Mutations in a nanobody modelled against a DUF2384 domain-containing protein

The starting design is a 118-residue nanobody, modelled with all three CDR loops against an alphaproteobacterial DUF2384 domain-containing protein. Every structure and effect described here comes from computational prediction rather than measurement.

Target sequence: MQRADLVAAGGTYDLSEVRELFGAISRQAIDKKARDGSLLAVPGPGNSRRYPTLQFSDDGSLVQGLRQVRAALPTTDPWAVLNFLVNPDPRLGGRAPIALLHGGEVAIVVEAAKRMGEQGA

Starting design: QVQLVESGGGLVRPGGSLRLSCAASGSISSFILMGWYRQAPGKQRELVARITRKDNPKYADSVKGRFTISRDNAKNAVYLQMNSLKPEDTAVYYCNALGSRDSAERYWGQGTQVTVSS

Predicted structure:
């Protein structure tokens, strides 16, 4: 799956849009969320950061559990993380990890992420 | 293309009230955020209030307790009730909307002037 397909499936927001979703918090607060893994950022044009829309719910809140999932994955590459999140997984009953995270099912997604590392070495 | 049209601005004395309206040409249920920005002469545009699709409001510290944002899906509109107005609230107020998913684009209205003066 190409990066353009991953972004098109979810789209992305820029920094100012994400700040509005959180209620006008500082750039430093957003950067902290990106550094600790709770907010996923991907590279954009001109060294910009883009934020996949899939991690936000219908009410604009950030999905829970992303930090734990990212800690379990065998990679830190943001595009590989996004690819894991968007693709249906047989270990998850054919559901996409991101959909399960929005449903609060963090533990089963973390387990699926760990098993990728065990097989993909 | 989405169009946003503001109304309800005007001249008001300090302590007074105004209600701004923002009518959208499309369904507002399709936006993840709608909100209001303002820009005073010589200043940068600043967020005043925004509301999510599920009616979760957030406000700038300078307007908390005085301003209330709301939305009405049936009228395809977002409102800003501004109470206890102060001279520092004088600005052009802009309606704004942010799309979700494949339409993660930002839309702006033309602006409406609010002037708070004796």
């Amino acid at each position: 799956m190409q990066r353009a397909d991953l972004v098109a499936a979810g789209g992305t927001y820029d920094l100012s849009e994400v700040r509005e979703l959180f209620g006008a918090i500082s750039r430093q607060a957003i950067d902290k969320k990106a550094r600790d893994g709770s907010l996923l950022a991907v590279p954009g044009p001109g060294n910009s950061r883009r934020y996949p829309t899939l991690q936000f719910s219908d009410d604009g809140s950030l999905v829970q559990g992303l930090r734990q999932v990212r800690a379990a994955l065998p990679t830190t590459d943001p595009w590989a993380v996004l690819n894991f999140l968007v693709n249906p997984d047989p270990r998850l009953g054919g559901r996409a990890p991101i959909a399960l995270l929005h449903g609060g099912e963090v533990a089963i997604v973390v387990e699926a992420a760990k098993r990728m590392g065990e097989q993909g070495a | 293309q989405v169009q946003l049209v503001e109304s309800g601005g005007g001249l008001v004395r300090p302590g007074g009230s105004l209600r701004l309206s923002c009518a959208a040409s499309g369904s507002i249920s399709s936006f993840i955020l709608m909100g209001w920005y303002r820009q005073a002469p010589g200043k940068q545009r600043e967020l005043v209030a925004r509301i999510t699709r599920k009616d979760n409001p957030k406000y700038a510290d300078s307007v908390k307790g005085r301003f209330t944002i709301s939305r009405d899906n049936a009228k395809n509109a977002v409102y800003l009730q501004m109470n206890s107005l102060k001279p520092e609230d004088t600005a052009v107020y802009y309606c704004n909307a942010l799309g979700s998913r494949d339409s993660a684009e930002r839309y702006w209205g033309q602006g409406t002037q609010v002037t708070v003066s004796s």

Numbering is sequential along each chain, not by an antibody scheme; residues are the binder's unless marked as the target's. CDR1 rests on target Glu20, Leu21 and Gly60, while CDR2 reaches target Gly23, Asp58 and Asp59. CDR3 lies against target Tyr13, Glu17 and Glu20, and framework Tyr37 hydrogen-bonds to target Glu20.

The first candidate changes CDR3 Arg106, which forms a salt bridge with target Glu20, to Ser. Should this mutation be adopted, the target is predicted to be held more weakly. No reliable pose emerges, plausibly because serine is too short and uncharged to replace the bridge.

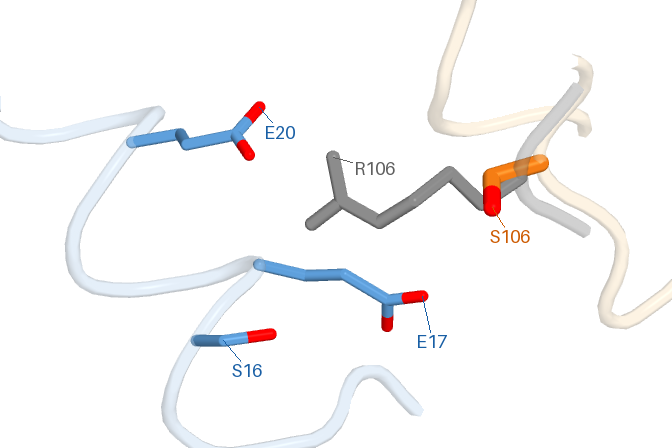
Arg106 to Ser, overlaid on the earlier pose near target Ser16, Glu17 and Glu20, with the old side chain gray, the new one orange and target residues blue. Dashes in these pictures mark polar contacts in a single prediction; a bond that most other predictions lack is treated as absent in the text.

CDR3 Gly99, which grazes target Tyr13, becomes Leu. On a quick assessment, this seems to hurt predicted binding. The placement is uncertain; the loop may need glycine's flexibility.

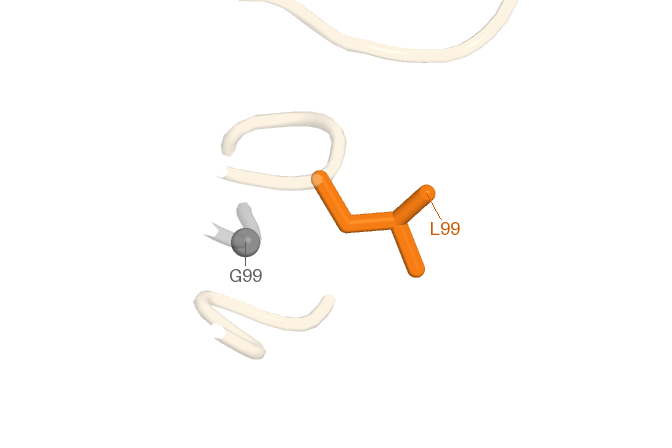
Gly99 to Leu, with no target residue near enough to draw.

The next candidate combines Thr52 to Tyr with Arg106 to Asn. CDR2 Thr52 touches target Asp59 and hydrogen-bonds to its backbone, while Arg106 pairs with target Glu20. When both enter the binder, predicted affinity falls. The pose is unresolved, and either added bulk or lost charge could be responsible.

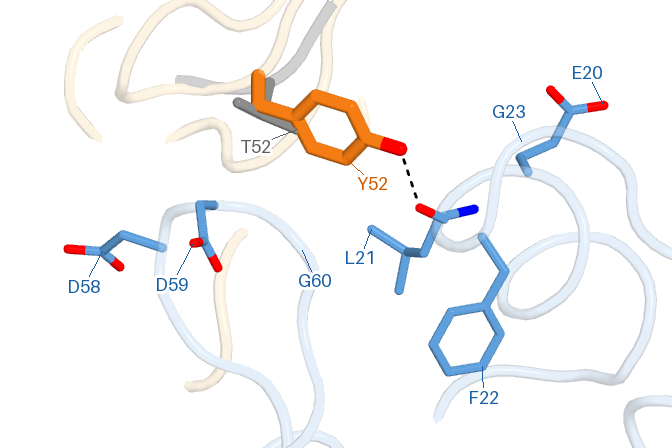
Thr52 to Tyr, near target Glu20 to Gly23 and Asp58 to Gly60.

CDR2 Lys54, resting against target Asp59, becomes Phe. With this mutation, a weaker hold is expected. No dependable pose results; an aromatic ring probably suits this acidic loop poorly.

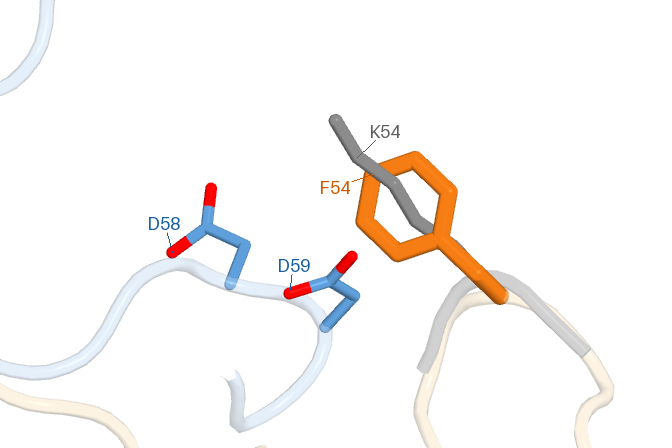
Lys54 to Phe, beside target Asp58 and Asp59.

In CDR3, Asn96 to Val accompanies Leu98 to Ile. Asn96 brushes target Glu20, and Leu98 lies against target Tyr13 and Glu17. The pair appears to hurt modelled binding. The pose is uncertain; branching near the backbone may disturb the loop, but neither mutation is isolated.

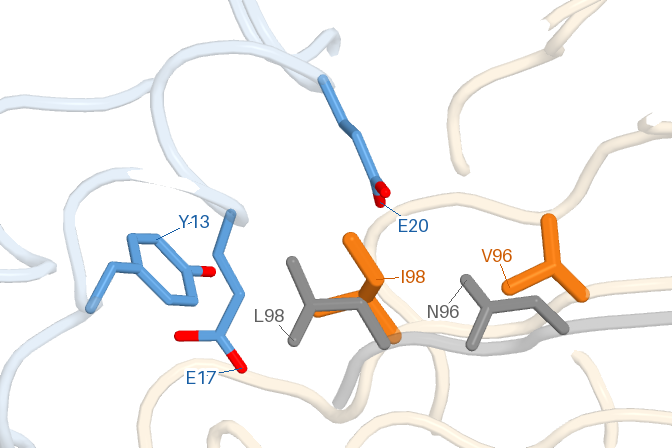
Asn96 to Val and Leu98 to Ile, near target Tyr13, Glu17 and Glu20.

Gly99 to Lys is paired with Arg106 to Met, altering the light contact with target Tyr13 and the bridge to target Glu20. When both are introduced, computed affinity drops. The binder cannot be reliably placed, and either mutation could contribute.

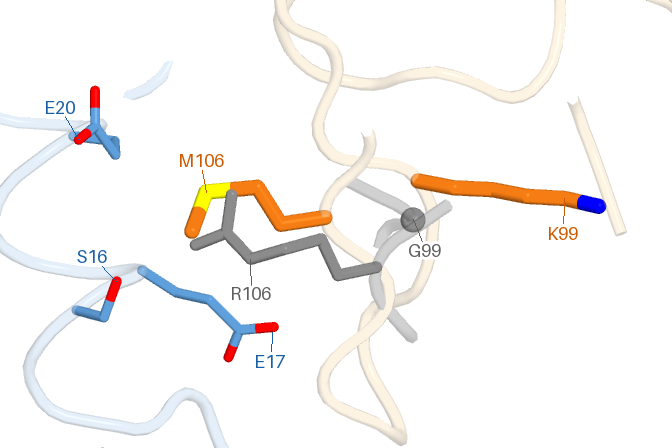
Gly99 to Lys and Arg106 to Met, with target Ser16, Glu17 and Glu20.

Arg106, the partner of target Glu20, next becomes Gly. Should this be adopted, the predicted hold is far weaker. No trustworthy pose emerges; losing the side chain removes the bridge and may also loosen the loop.

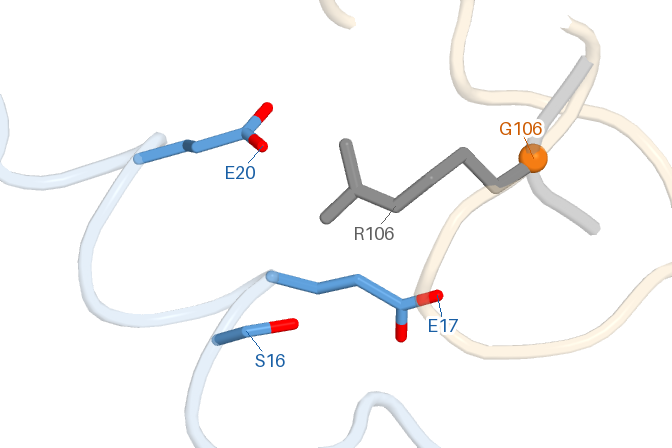
Arg106 to Gly, overlaid on the earlier pose near target Ser16, Glu17 and Glu20.

Leu98, lying against target Tyr13 and Glu17, becomes Phe. This seems to impair predicted binding. The placement is unresolved, and the ring may be too large for the space leucine fills.

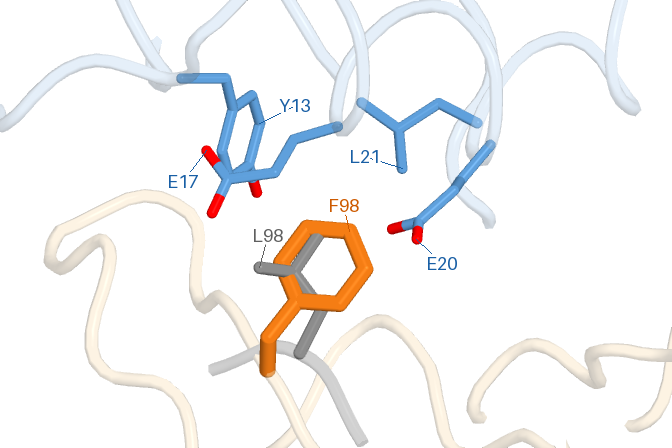
Leu98 to Phe, near target Tyr13, Glu17, Glu20 and Leu21.

CDR2 Arg53, salt-bridged to target Asp58, becomes Gly. When this enters the binder, predicted affinity rises sharply, making it the best design so far. Gly53 forms a backbone-to-backbone hydrogen bond with target Asp59. In CDR1, Ser30 gains a hydrogen bond to target Asp58, and Ile32 now also touches target Tyr13 and Phe56. Removing the long side chain probably lets both loops settle closer.

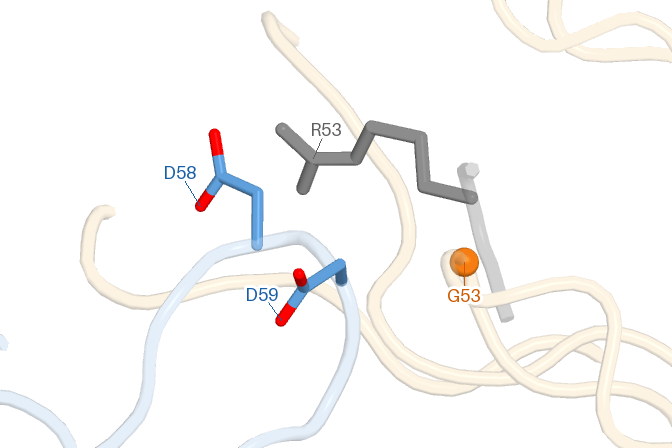
Arg53 to Gly, beside target Asp58 and Asp59.

With Gly53 carried forward, Arg106 bridges target Glu17 and Glu20, and the next candidate changes it to Glu. Should this be adopted, a much weaker hold is expected. No reliable pose results, consistent with repulsion between like charges.

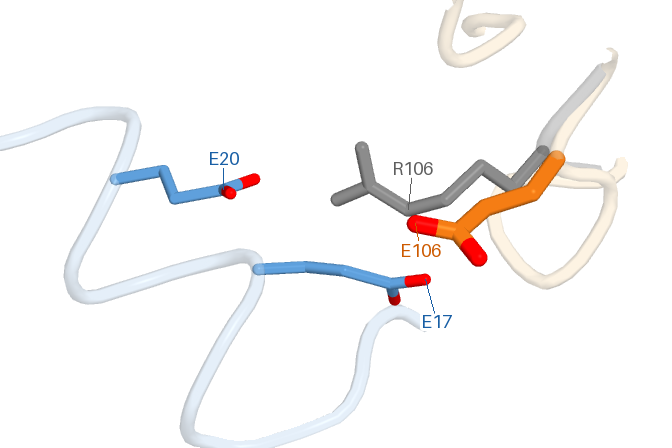
Arg106 to Glu, overlaid on the earlier pose near target Glu17 and Glu20.

Arg106 to Met, now alone, replaces the same partner of these target glutamates. It appears to hurt modelled binding greatly. The pose is again uncertain, suggesting that length cannot substitute for positive charge.

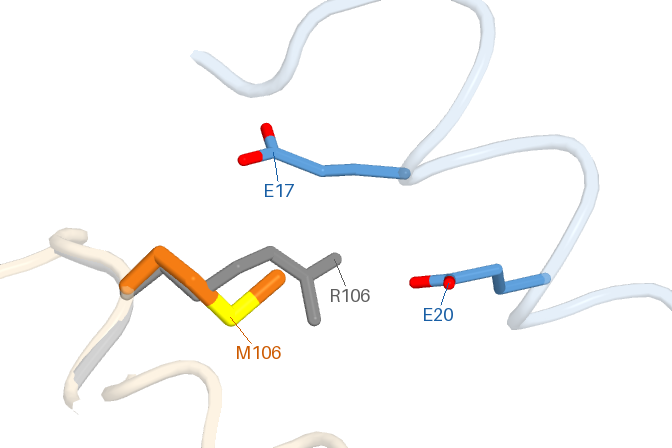
Arg106 to Met, overlaid on the earlier pose near target Glu17 and Glu20.

In CDR2, Arg50 to Tyr accompanies Lys54 to Asn. Arg50 hydrogen-bonds to the backbone of target Glu20; Lys54 touches target Asp59 and shares a backbone hydrogen bond with it. When both are introduced, predicted affinity falls steeply. Asn54 keeps those contacts, while Tyr50 rests on target Glu20 and bonds to the backbone of target Ala24. Thr52 gains contact with target Leu21, but Tyr37 loses its bond to target Glu20, and Ser30 and Ser100 lose theirs to target Asp58. A shifted fit or reduced positive charge may be responsible, with neither mutation isolated.

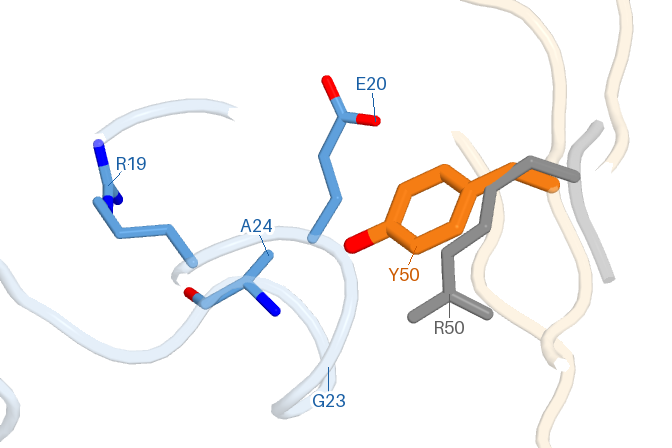
Arg50 to Tyr, near target Arg19, Glu20, Gly23 and Ala24.

CDR3 Ala104, which sits against target Tyr13, becomes Leu. With this mutation, the target is predicted to be held far more weakly. No dependable pose emerges, possibly because leucine crowds a close contact.

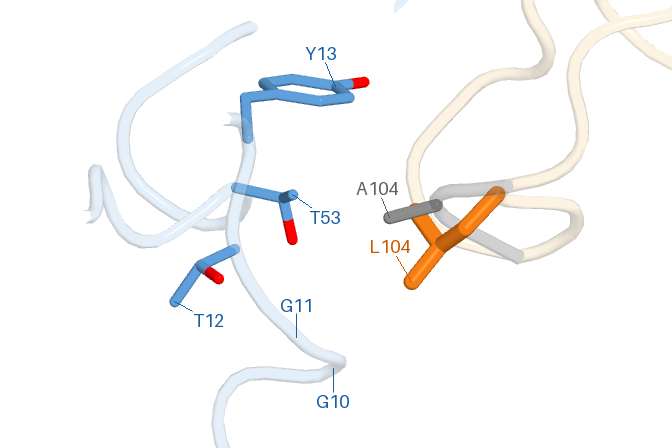
Ala104 to Leu, near target Gly10 to Tyr13 and Thr53.

Lys58 to Ile is combined with Asp102 to Phe. CDR2 Lys58 only skims target Gly23 and Ala24, and CDR3 Asp102 has no consistent contact. The pair seems to help predicted binding, giving the new best design so far. Ile58 lies against target Gly23, Phe102 touches target Gly10 and shares a backbone hydrogen bond with it, and Arg101 gains contact with target Ala9 and Gly10. Nonpolar side chains may suit these exposed glycines, though the individual contributions are unknown.

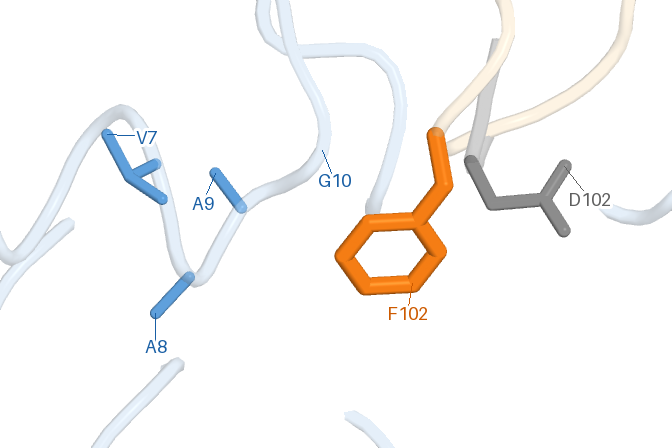
Asp102 to Phe, beside target Val7 to Gly10.

With Ile58 and Phe102 also retained, Gly53, backbone-bonded to target Asp59, becomes Lys. When this enters the binder, computed affinity drops sharply. Lys53 forms a salt bridge with target Asp58, Arg101 gains contacts with target Thr53 and His102, and Ala104 bonds to target Gly10. However, the backbone bond at 53 disappears, along with the CDR1 contacts that arrived with glycine. Like arginine, lysine probably obstructs a close approach.

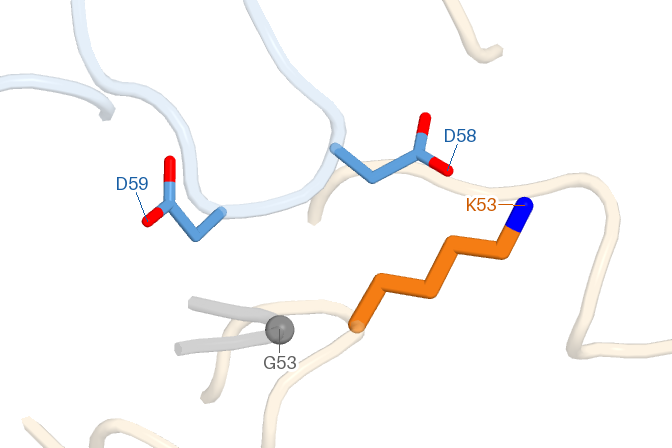
Gly53 to Lys, beside target Asp58 and Asp59.

Asn56 to Asp accompanies Ser100 to Arg. CDR2 Asn56 has no persistent contact, while CDR3 Ser100 hydrogen-bonds to target Asp58. Should both be adopted, the predicted hold is about equally tight, and the best design so far stands. Asp56 remains uninvolved, and Arg100 forms a salt bridge and a hydrogen bond with target Asp58. Ser30 loses its bond to that residue and Ile32 leaves target Phe56, so gains and losses may cancel.

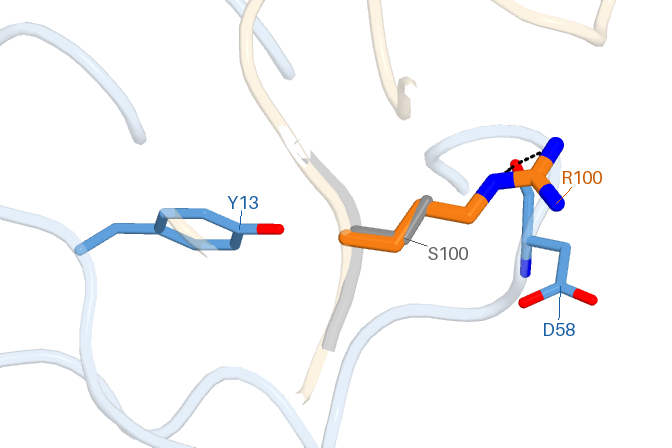
Ser100 to Arg, near target Tyr13 and Asp58.

Gly99 to Ser is paired with Ser100 to Lys. Gly99 bonds through its backbone to target Tyr13, and Ser100 bonds to target Asp58. Together they appear to hurt modelled binding greatly. Ser99 keeps its bond, while Lys100 bridges to target Asp58, touches target Ser57 and bonds to the backbone of target Phe56. Arg101 loses its backbone-directed bonds to target Ala8 and Ala9, suggesting that one or both mutations displace CDR3.

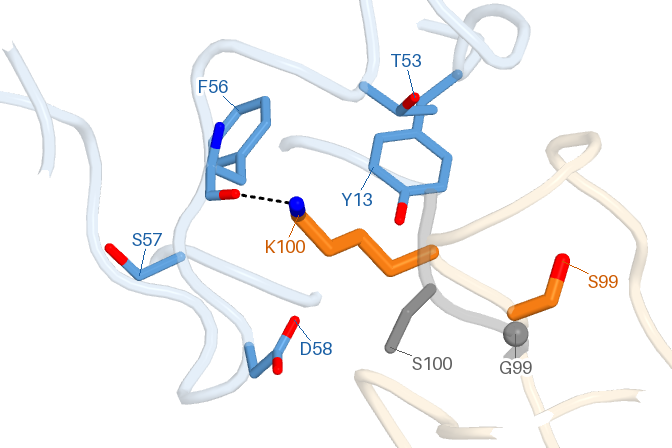
Gly99 to Ser and Ser100 to Lys, near target Tyr13, Thr53 and Phe56 to Asp58.

The best design overall carries Arg53 to Gly, Lys58 to Ile and Asp102 to Phe. It is predicted to bind far better than the start, with a confidently modelled interface.

Final design: QVQLVESGGGLVRPGGSLRLSCAASGSISSFILMGWYRQAPGKQRELVARITGKDNPIYADSVKGRFTISRDNAKNAVYLQMNSLKPEDTAVYYCNALGSRFSAERYWGQGTQVTVSS

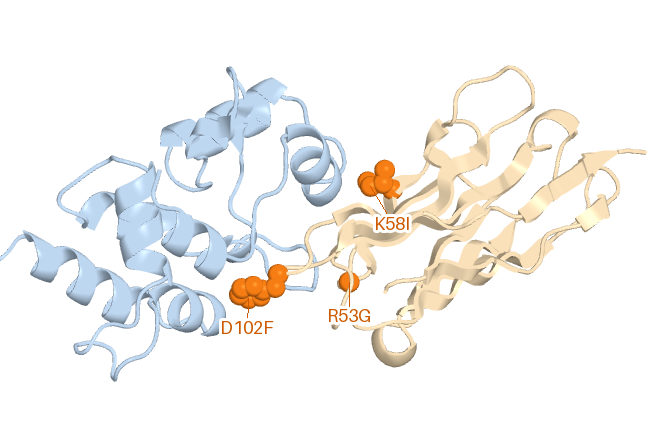
The whole final complex, with the target pale blue, the binder pale orange and side chains differing from the start as orange spheres.

For this target, the predictions favor arginine at binder position 106, facing target Glu20, and glycine at 53, allowing backbone pairing with target Asp59. They favor keeping Ile32, Leu33 and Leu98 against the surface around target Tyr13 and Leu21, with small residues at 99 and 104, specifically glycine and alanine. Ser30 and Ser100 supply hydrogen bonds to target Asp58, Arg50 and Lys54 rest on target Glu20 and Asp59, and Arg101 engages the backbone of target Ala8 and Ala9. Nonpolar Ile58 and Phe102 are favored as a pair. The predictions argue against neutral or acidic replacements at 106, added bulk at 98, 99 or 104, and long basic side chains at 53, whose salt bridge to target Asp58 appears to cost more than it returns.